Engineer: The target is a bacterial methylated-DNA-[protein]-cysteine S-methyltransferase DNA binding domain-containing protein.

Target sequence: MALRNKNNRINKTNPQKEDFYQKVFKIVAEIPHGKVTTYGEIAQAIGLKSSARMVGWALNSTIGDDSLPCHRVINRTGELTGKRHFKTPTLMRELLENEGIEFIGEAVNLKKHLWKPSLD

Starting minibinder: QESLAEQIKRALRSSKFFDFVNNYSKREGISDSEALKKMKKVVKKGDFPKEDREELLEILDYLLKNQ

In silico complex, binder last:
Amino acid sequence: MALRNKNNRINKTNPQKEDFYQKVFKIVAEIPHGKVTTYGEIAQAIGLKSSARMVGWALNSTIGDDSLPCHRVINRTGELTGKRHFKTPTLMRELLENEGIEFIGEAVNLKKHLWKPSLD
Amino acid sequence: QESLAEQIKRALRSSKFFDFVNNYSKREGISDSEALKKMKKVVKKGDFPKEDREELLEILDYLLKNQ
């Protein structure tokens, strides 16, 4: 459909940003129900050795897009550092708990729930 | 008056780093690739915190590889 070419035109032709963001969104869409991953794991899957910040930039741009499970992306220690981008301070945790995800204090039990994307 | 190093530091803290690179290249009348190479030199020589320097070099190298 011509809308994809139209989207590039609407986005003012920043193709590196679009290409990177789509790689992040594809991985986020693949996170299984009841699992989480980290900004760092997504970054490694895209070919960034240490920089999770670019992943955070992409995810912050999707705050209002309910079609992506952004609540399943957490920091390296299992903390919900992205929660401030959700409608309430507790929504991110509530979404994860509704999926059966266990917490140890304020952090996800990573031993039980961590999922790692493919390194293709 | 703001140095390129200070512009880079501010851009790193924002979600608009990709846009910063494109706007800089347009303003300077150079390619994105040449802008990225200039920024890499500034990051290597500038007074950046060690963690920011490492991250910036990785970001800039990633962007250069995907030109």

All structures and effects on binding here are computed, not measured.

Does F18H, in the binder's second helix, tend to improve or spoil binding?

Analyst: It is predicted to spoil it badly. Phe18 rests against the target's Gln16, Lys17, Phe20, Met54 and Trp57, and with histidine the binder has no reliable placement. A smaller, more polar ring probably suits this largely greasy patch poorly.

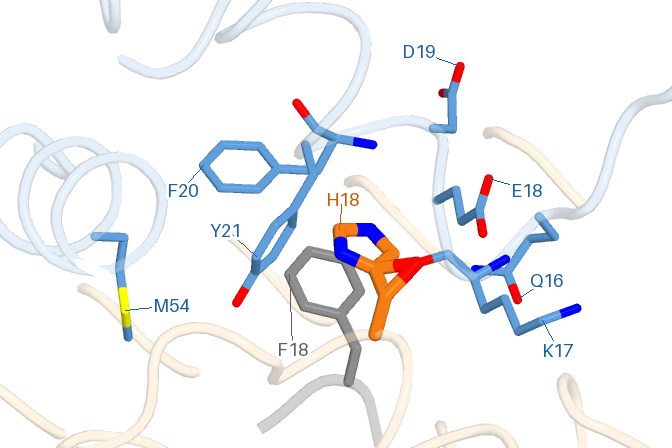
F18H, with the old side chain gray, the new one orange, and target residues including Phe20 and Met54 blue. These views use one predicted model apiece and draw its polar contacts as dashes; the text goes by what most predictions agree on, which may be fewer bonds.

Engineer: Is E58D, in the fourth helix, favourable or unfavourable?

Analyst: Favourable, by prediction. Either acid hydrogen-bonds to the backbone of the target's Lys49, Ser50 and Ser51. The shorter aspartate may hold that loop with less flexibility to give up, although some contacts elsewhere disappear. This becomes the parent, the design that later mutations build on.

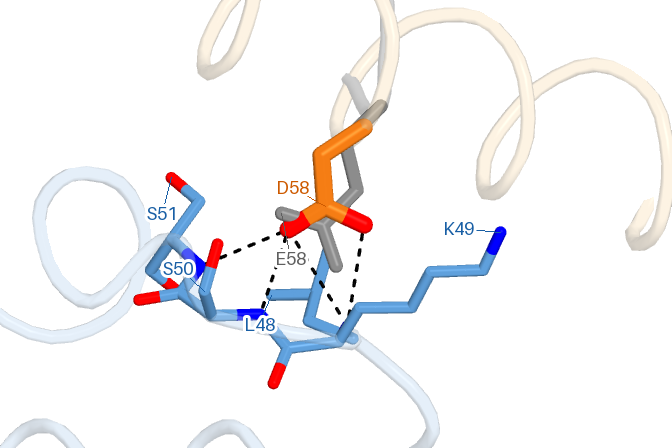
E58D beside target Leu48, Lys49, Ser50 and Ser51.

Engineer: Would K26Q, in the second helix, tighten or loosen the grip?

Analyst: Neither, the model suggests. Lys26 lies near the target's Lys12, and glutamine removes that pairing of like charges while only grazing the lysine. The repulsion probably costs little, and the parent keeps Lys26.

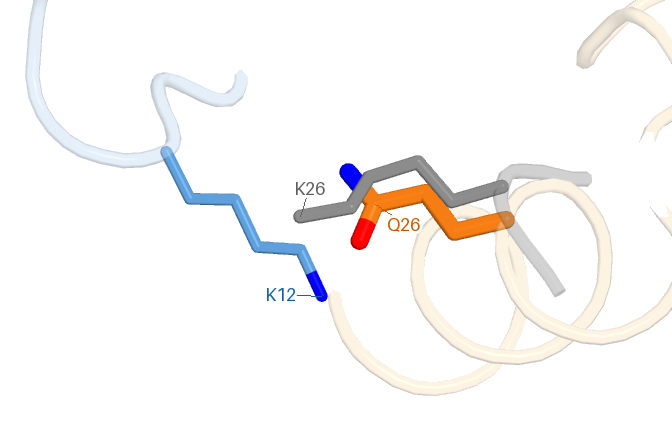
K26Q near target Lys12.

Engineer: Is D58H a neutral change for binding?

Analyst: No, it is predicted to be detrimental. Histidine touches the target's Lys49 but loses the hydrogen bonds to the loop backbone. A carboxylate can accept bonds from neighbouring backbone amides together, which the ring presumably cannot match. Asp58 stays.

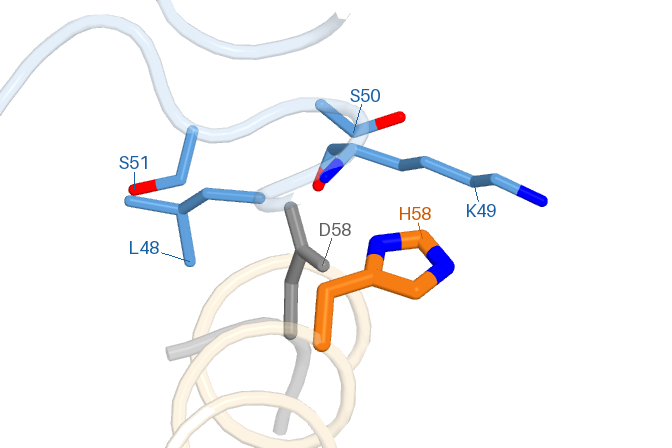
D58H with the target loop from Leu48 to Ser51.

Engineer: Does L63M, in the fourth helix, improve binding or spoil it?

Analyst: It seems to do neither in the model. Methionine lies against the target's Gln16 as leucine does, and the backbone hydrogen bond to that residue survives. These similarly sized hydrophobic side chains look interchangeable, so Leu63 remains.

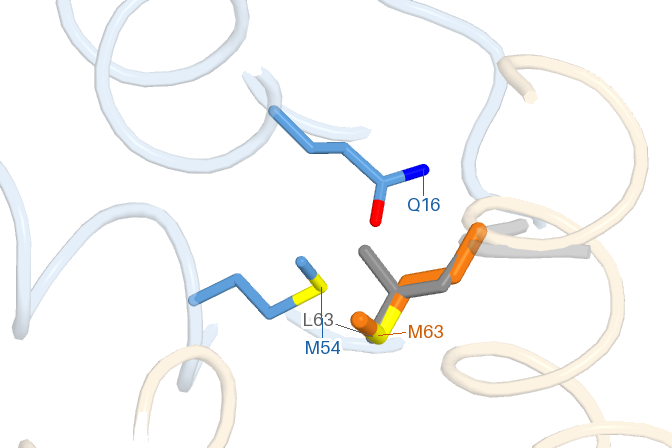
L63M with target Gln16 and Met54.

Engineer: Is Q67F, at the binder's C-terminus, favourable or unfavourable?

Analyst: The prediction is unfavourable. Gln67 hydrogen-bonds to the target's Gln16, whereas phenylalanine can only lean on it. Nonpolar contact with a polar partner apparently fails to repay the lost bond, and the parent keeps glutamine.

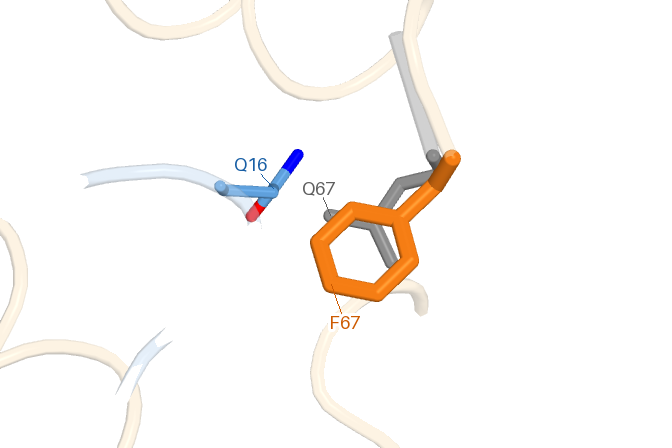
Q67F next to target Gln16.

Engineer: Would R13D, in the first helix, tighten or loosen the hold?

Analyst: Likely neither, as modelled. Arginine hardly reaches the target's Arg53, while aspartate forms a salt bridge with it. That looks attractive, but the cost of taking charges out of water may cancel the gain. The mutation is not kept.

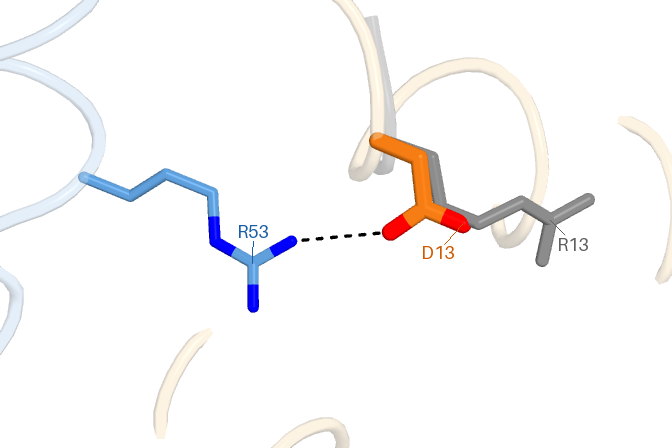
R13D beside target Arg53.

Engineer: Is N22Q, in the second helix, neutral for binding?

Analyst: No, it is predicted to be beneficial. Asn22 only brushes the target's Asn14. Glutamine, a methylene longer, settles against it and hydrogen-bonds to the backbone of target Thr13, so the added reach probably helps. The binder's Tyr62 also recovers a hydrogen bond to target Lys23. The parent now carries E58D+N22Q.

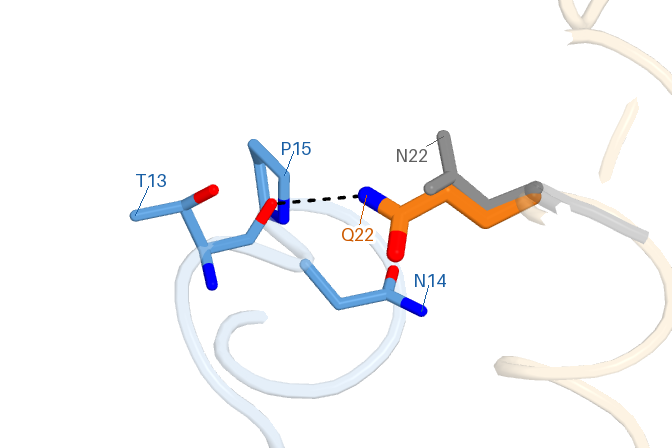
N22Q with target Thr13, Asn14 and Pro15.

Engineer: Does Y62Q, in the fourth helix, tend to improve or spoil binding?

Analyst: It spoils predicted binding severely. Tyr62 lies against the target's Phe20, Ile46, Leu48 and Met54 while bonding to Lys23. With glutamine, no trustworthy bound arrangement emerges, probably because an amide cannot cover that hydrophobic surface as a ring does. Tyr62 stays.

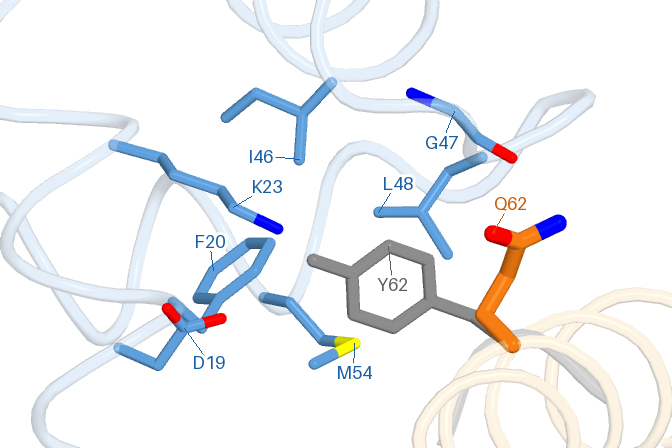
Y62Q laid onto the parent's pose, with target Phe20, Lys23, Ile46, Leu48 and Met54.

Engineer: Would you call D19N, in the second helix, favourable or unfavourable?

Analyst: Neither; the prediction looks neutral. A salt bridge with the target's Lys17 gives way to a hydrogen bond with its Asn14, and the binder's Leu12 and Ser14 lose their backbone bonds to the target. One polar contact may roughly replace another here. The parent is unchanged.

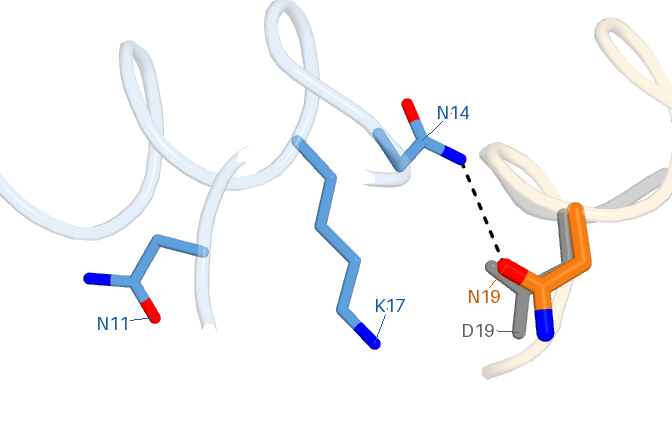
D19N among target Asn11, Asn14 and Lys17.

Engineer: Would L63Y tighten or loosen the grip?

Analyst: Loosen it, according to the model. Tyrosine still touches the target's Gln16, but the backbone hydrogen bond that leucine and methionine both make is gone, and polar contacts shift elsewhere. The bulky ring may nudge the binder out of position, so Leu63 is retained.

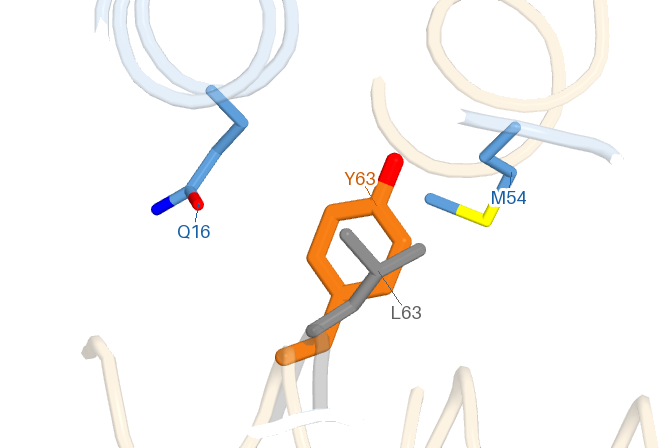
L63Y with target Gln16 and Met54.

Engineer: Is F18Y neutral as far as binding goes?

Analyst: No, it is predicted to be strongly detrimental. Tyrosine loses phenylalanine's contacts with the target's Phe20, Tyr21 and Trp57, along with a backbone bond to Asn14. The only addition is a hydroxyl, which suggests a snug site intolerant of polar groups, consistent with the histidine round. Phe18 stays.

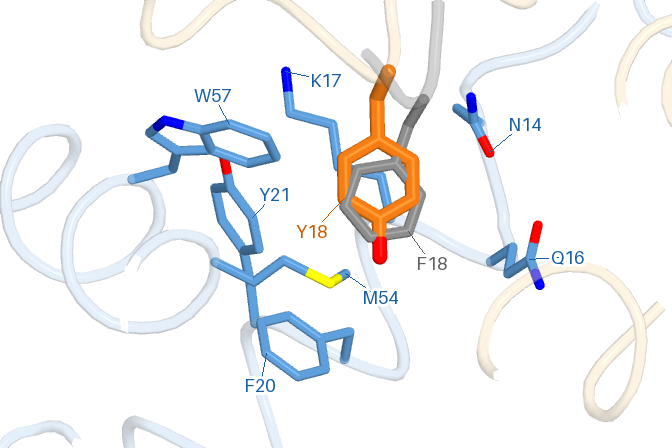
F18Y among target residues including Phe20, Tyr21, Met54 and Trp57.

Engineer: Does S14W, in the first helix, improve or spoil binding?

Analyst: It is expected to spoil it. The backbone of Ser14 hydrogen-bonds to the target's Trp57, while the new tryptophan finds no lasting contact with the target. Neighbouring contacts rearrange too, so its bulk may disturb how this helix sits. The parent keeps serine.

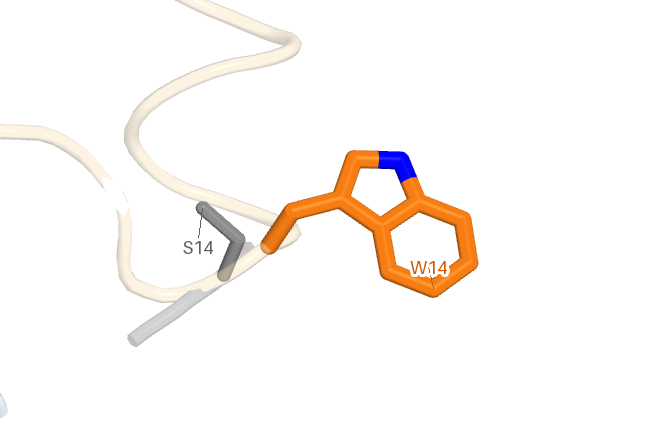
S14W, with no target residue near enough to be drawn.

Engineer: Is L12F, in the same helix, favourable or unfavourable?

Analyst: Neither, by prediction. Phenylalanine rests on the target's Arg53 as leucine does, although the backbone hydrogen bond to it is lost. Nonpolar contact along the arginine may matter more than that bond. Leu12 remains.

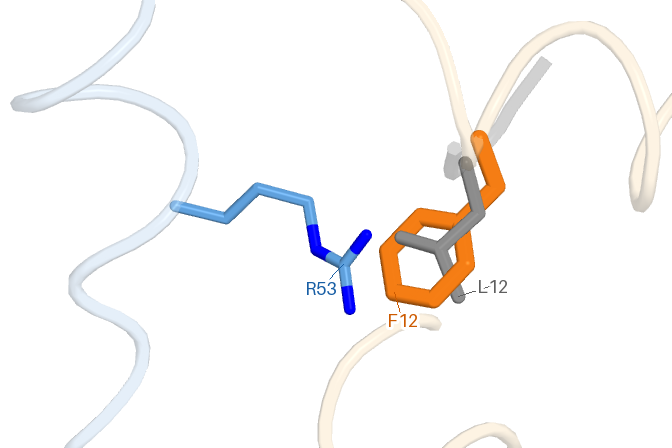
L12F against target Arg53.

Engineer: And would L12D tighten or loosen the hold?

Analyst: Loosen it, in the model. Aspartate replaces the packing against target Arg53 with a salt bridge, and the binder's Phe18 loses touch with target Tyr21, among other shifts. Since phenylalanine is tolerated, this position seems to prefer hydrophobic bulk to a complementary charge. The mutation is dropped.

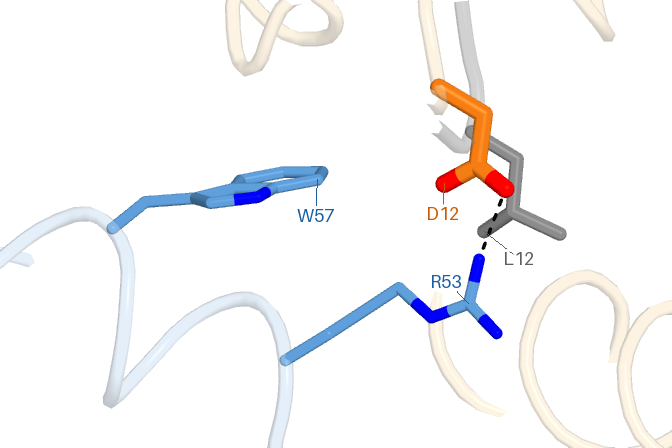
L12D with target Arg53 and Trp57.

Engineer: Is F17Q, in the second helix, a neutral change?

Analyst: No, the predicted harm is large. Phe17 lies against the target's Trp57, and with glutamine the binder cannot be placed with any certainty. That aromatic pairing may be an anchor, or the ring may also support the binder's own fold. Phe17 stays.

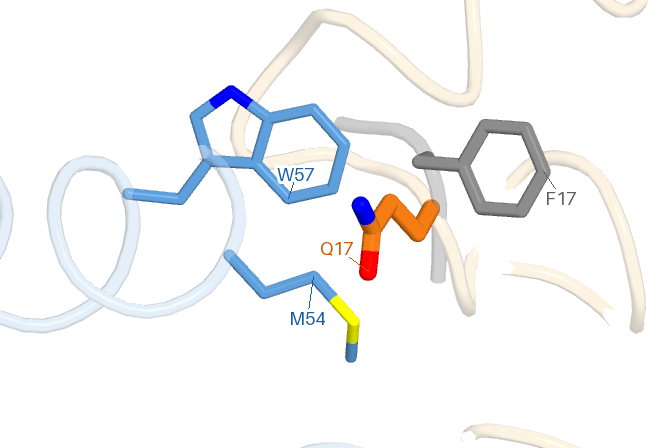
F17Q laid onto the parent's pose, with target Met54 and Trp57.

Engineer: Does E55D, in the fourth helix, tend to improve or spoil binding?

Analyst: It is predicted to improve it. Aspartate keeps the hydrogen bond to target Ser51 and the salt bridge with Arg53, while its packing moves from Arg53 to Met54.

Elsewhere, the binder's Leu12 gains contact with target Trp57, Ser15 bonds to that tryptophan, and binder Asp32 bonds to target Gln16. The backbone bonds from binder Leu12 and Ser14 go, as does the contact of binder Phe18 with Gln16. The shorter acid may let the whole interface reseat, and E55D joins the parent.

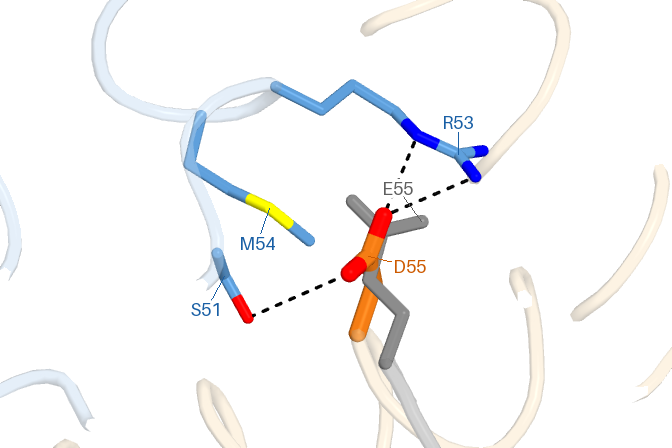
E55D beside target Ser51, Arg53 and Met54.

Engineer: Is D58E, which restores the starting residue, favourable or unfavourable?

Analyst: Strongly unfavourable, as computed. Glutamate still bonds to the backbone of the target loop, but it lacks aspartate's additional hydrogen bond to Ser51, and binder Asp32 lets go of target Gln16. The direction agrees with the E58D round, though these modest changes don't fully explain the size. Asp58 stays.

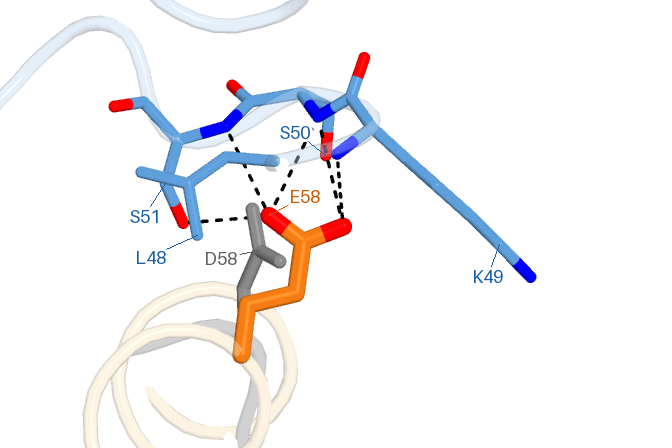
D58E beside target Leu48, Lys49, Ser50 and Ser51.

Engineer: Would I59H, in the fourth helix, tighten or loosen the grip?

Analyst: Loosen it greatly, the model predicts. Histidine touches the target's Phe20 and Met54 just as isoleucine does, but burying a polar ring against them is probably costly. The binder also loses its Asp19 salt bridge to target Lys17 and its Gln67 bond to target Gln16. Ile59 is retained.

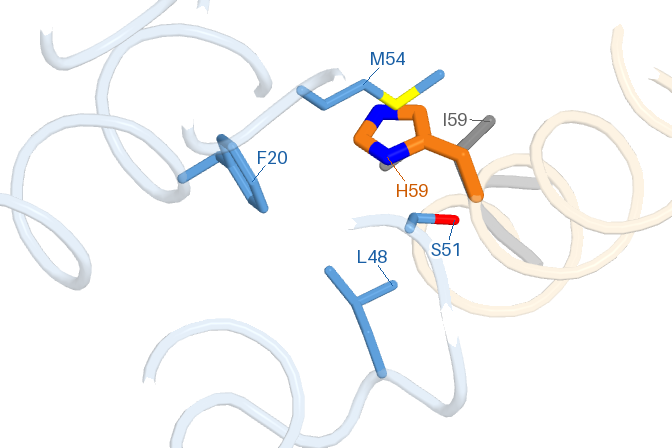
I59H with target Phe20, Leu48, Ser51 and Met54.

Engineer: Which design comes out best overall?

Analyst: The one carrying N22Q+E55D+E58D. It is predicted to bind far better than the start, and its interface is modelled with confidence.

Final sequence: QESLAEQIKRALRSSKFFDFVQNYSKREGISDSEALKKMKKVVKKGDFPKEDREDLLDILDYLLKNQ

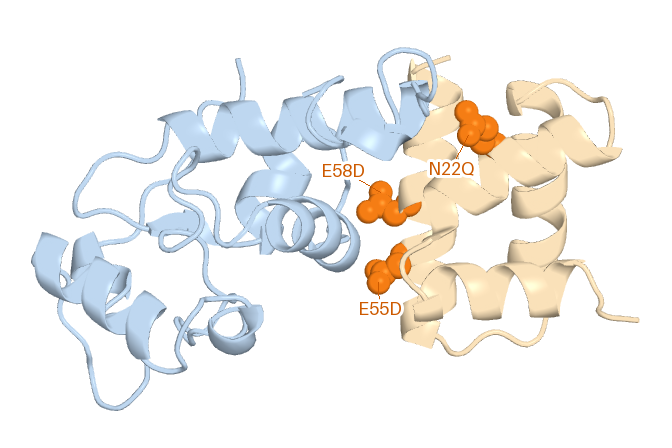
The final complex, with the target pale blue, the binder pale orange and the side chains of N22Q+E55D+E58D as orange spheres.

Engineer: What does this target want from a binder?

Analyst: The predictions favour hydrophobic cover for the target surface around Phe20, Tyr21, Leu48, Met54 and Trp57. The binder supplies it with phenylalanines at 17 and 18, an aliphatic Ile59, and Tyr62, which also bonds to target Lys23. Every more polar replacement tried at these positions is heavily penalised, even the added hydroxyl at 18.

Around that core, they favour polar side chains of well-matched length: a short Asp58 for the target backbone from Lys49 to Ser51, a short Asp55 for target Ser51 and Arg53, and a longer Gln22 to reach target Thr13. Binder positions 12 and 63 do well with leucine, and 67 with a hydrogen-bonding side chain.

They argue against large aromatics at binder positions 14, 63 and 67, histidine or glutamate at 58, and aspartate at 12. Adding a salt bridge or removing a like charge at the edge brings no predicted gain in these rounds. The gains come from keeping the hydrophobic core and adjusting the reach of nearby polar groups by a single carbon.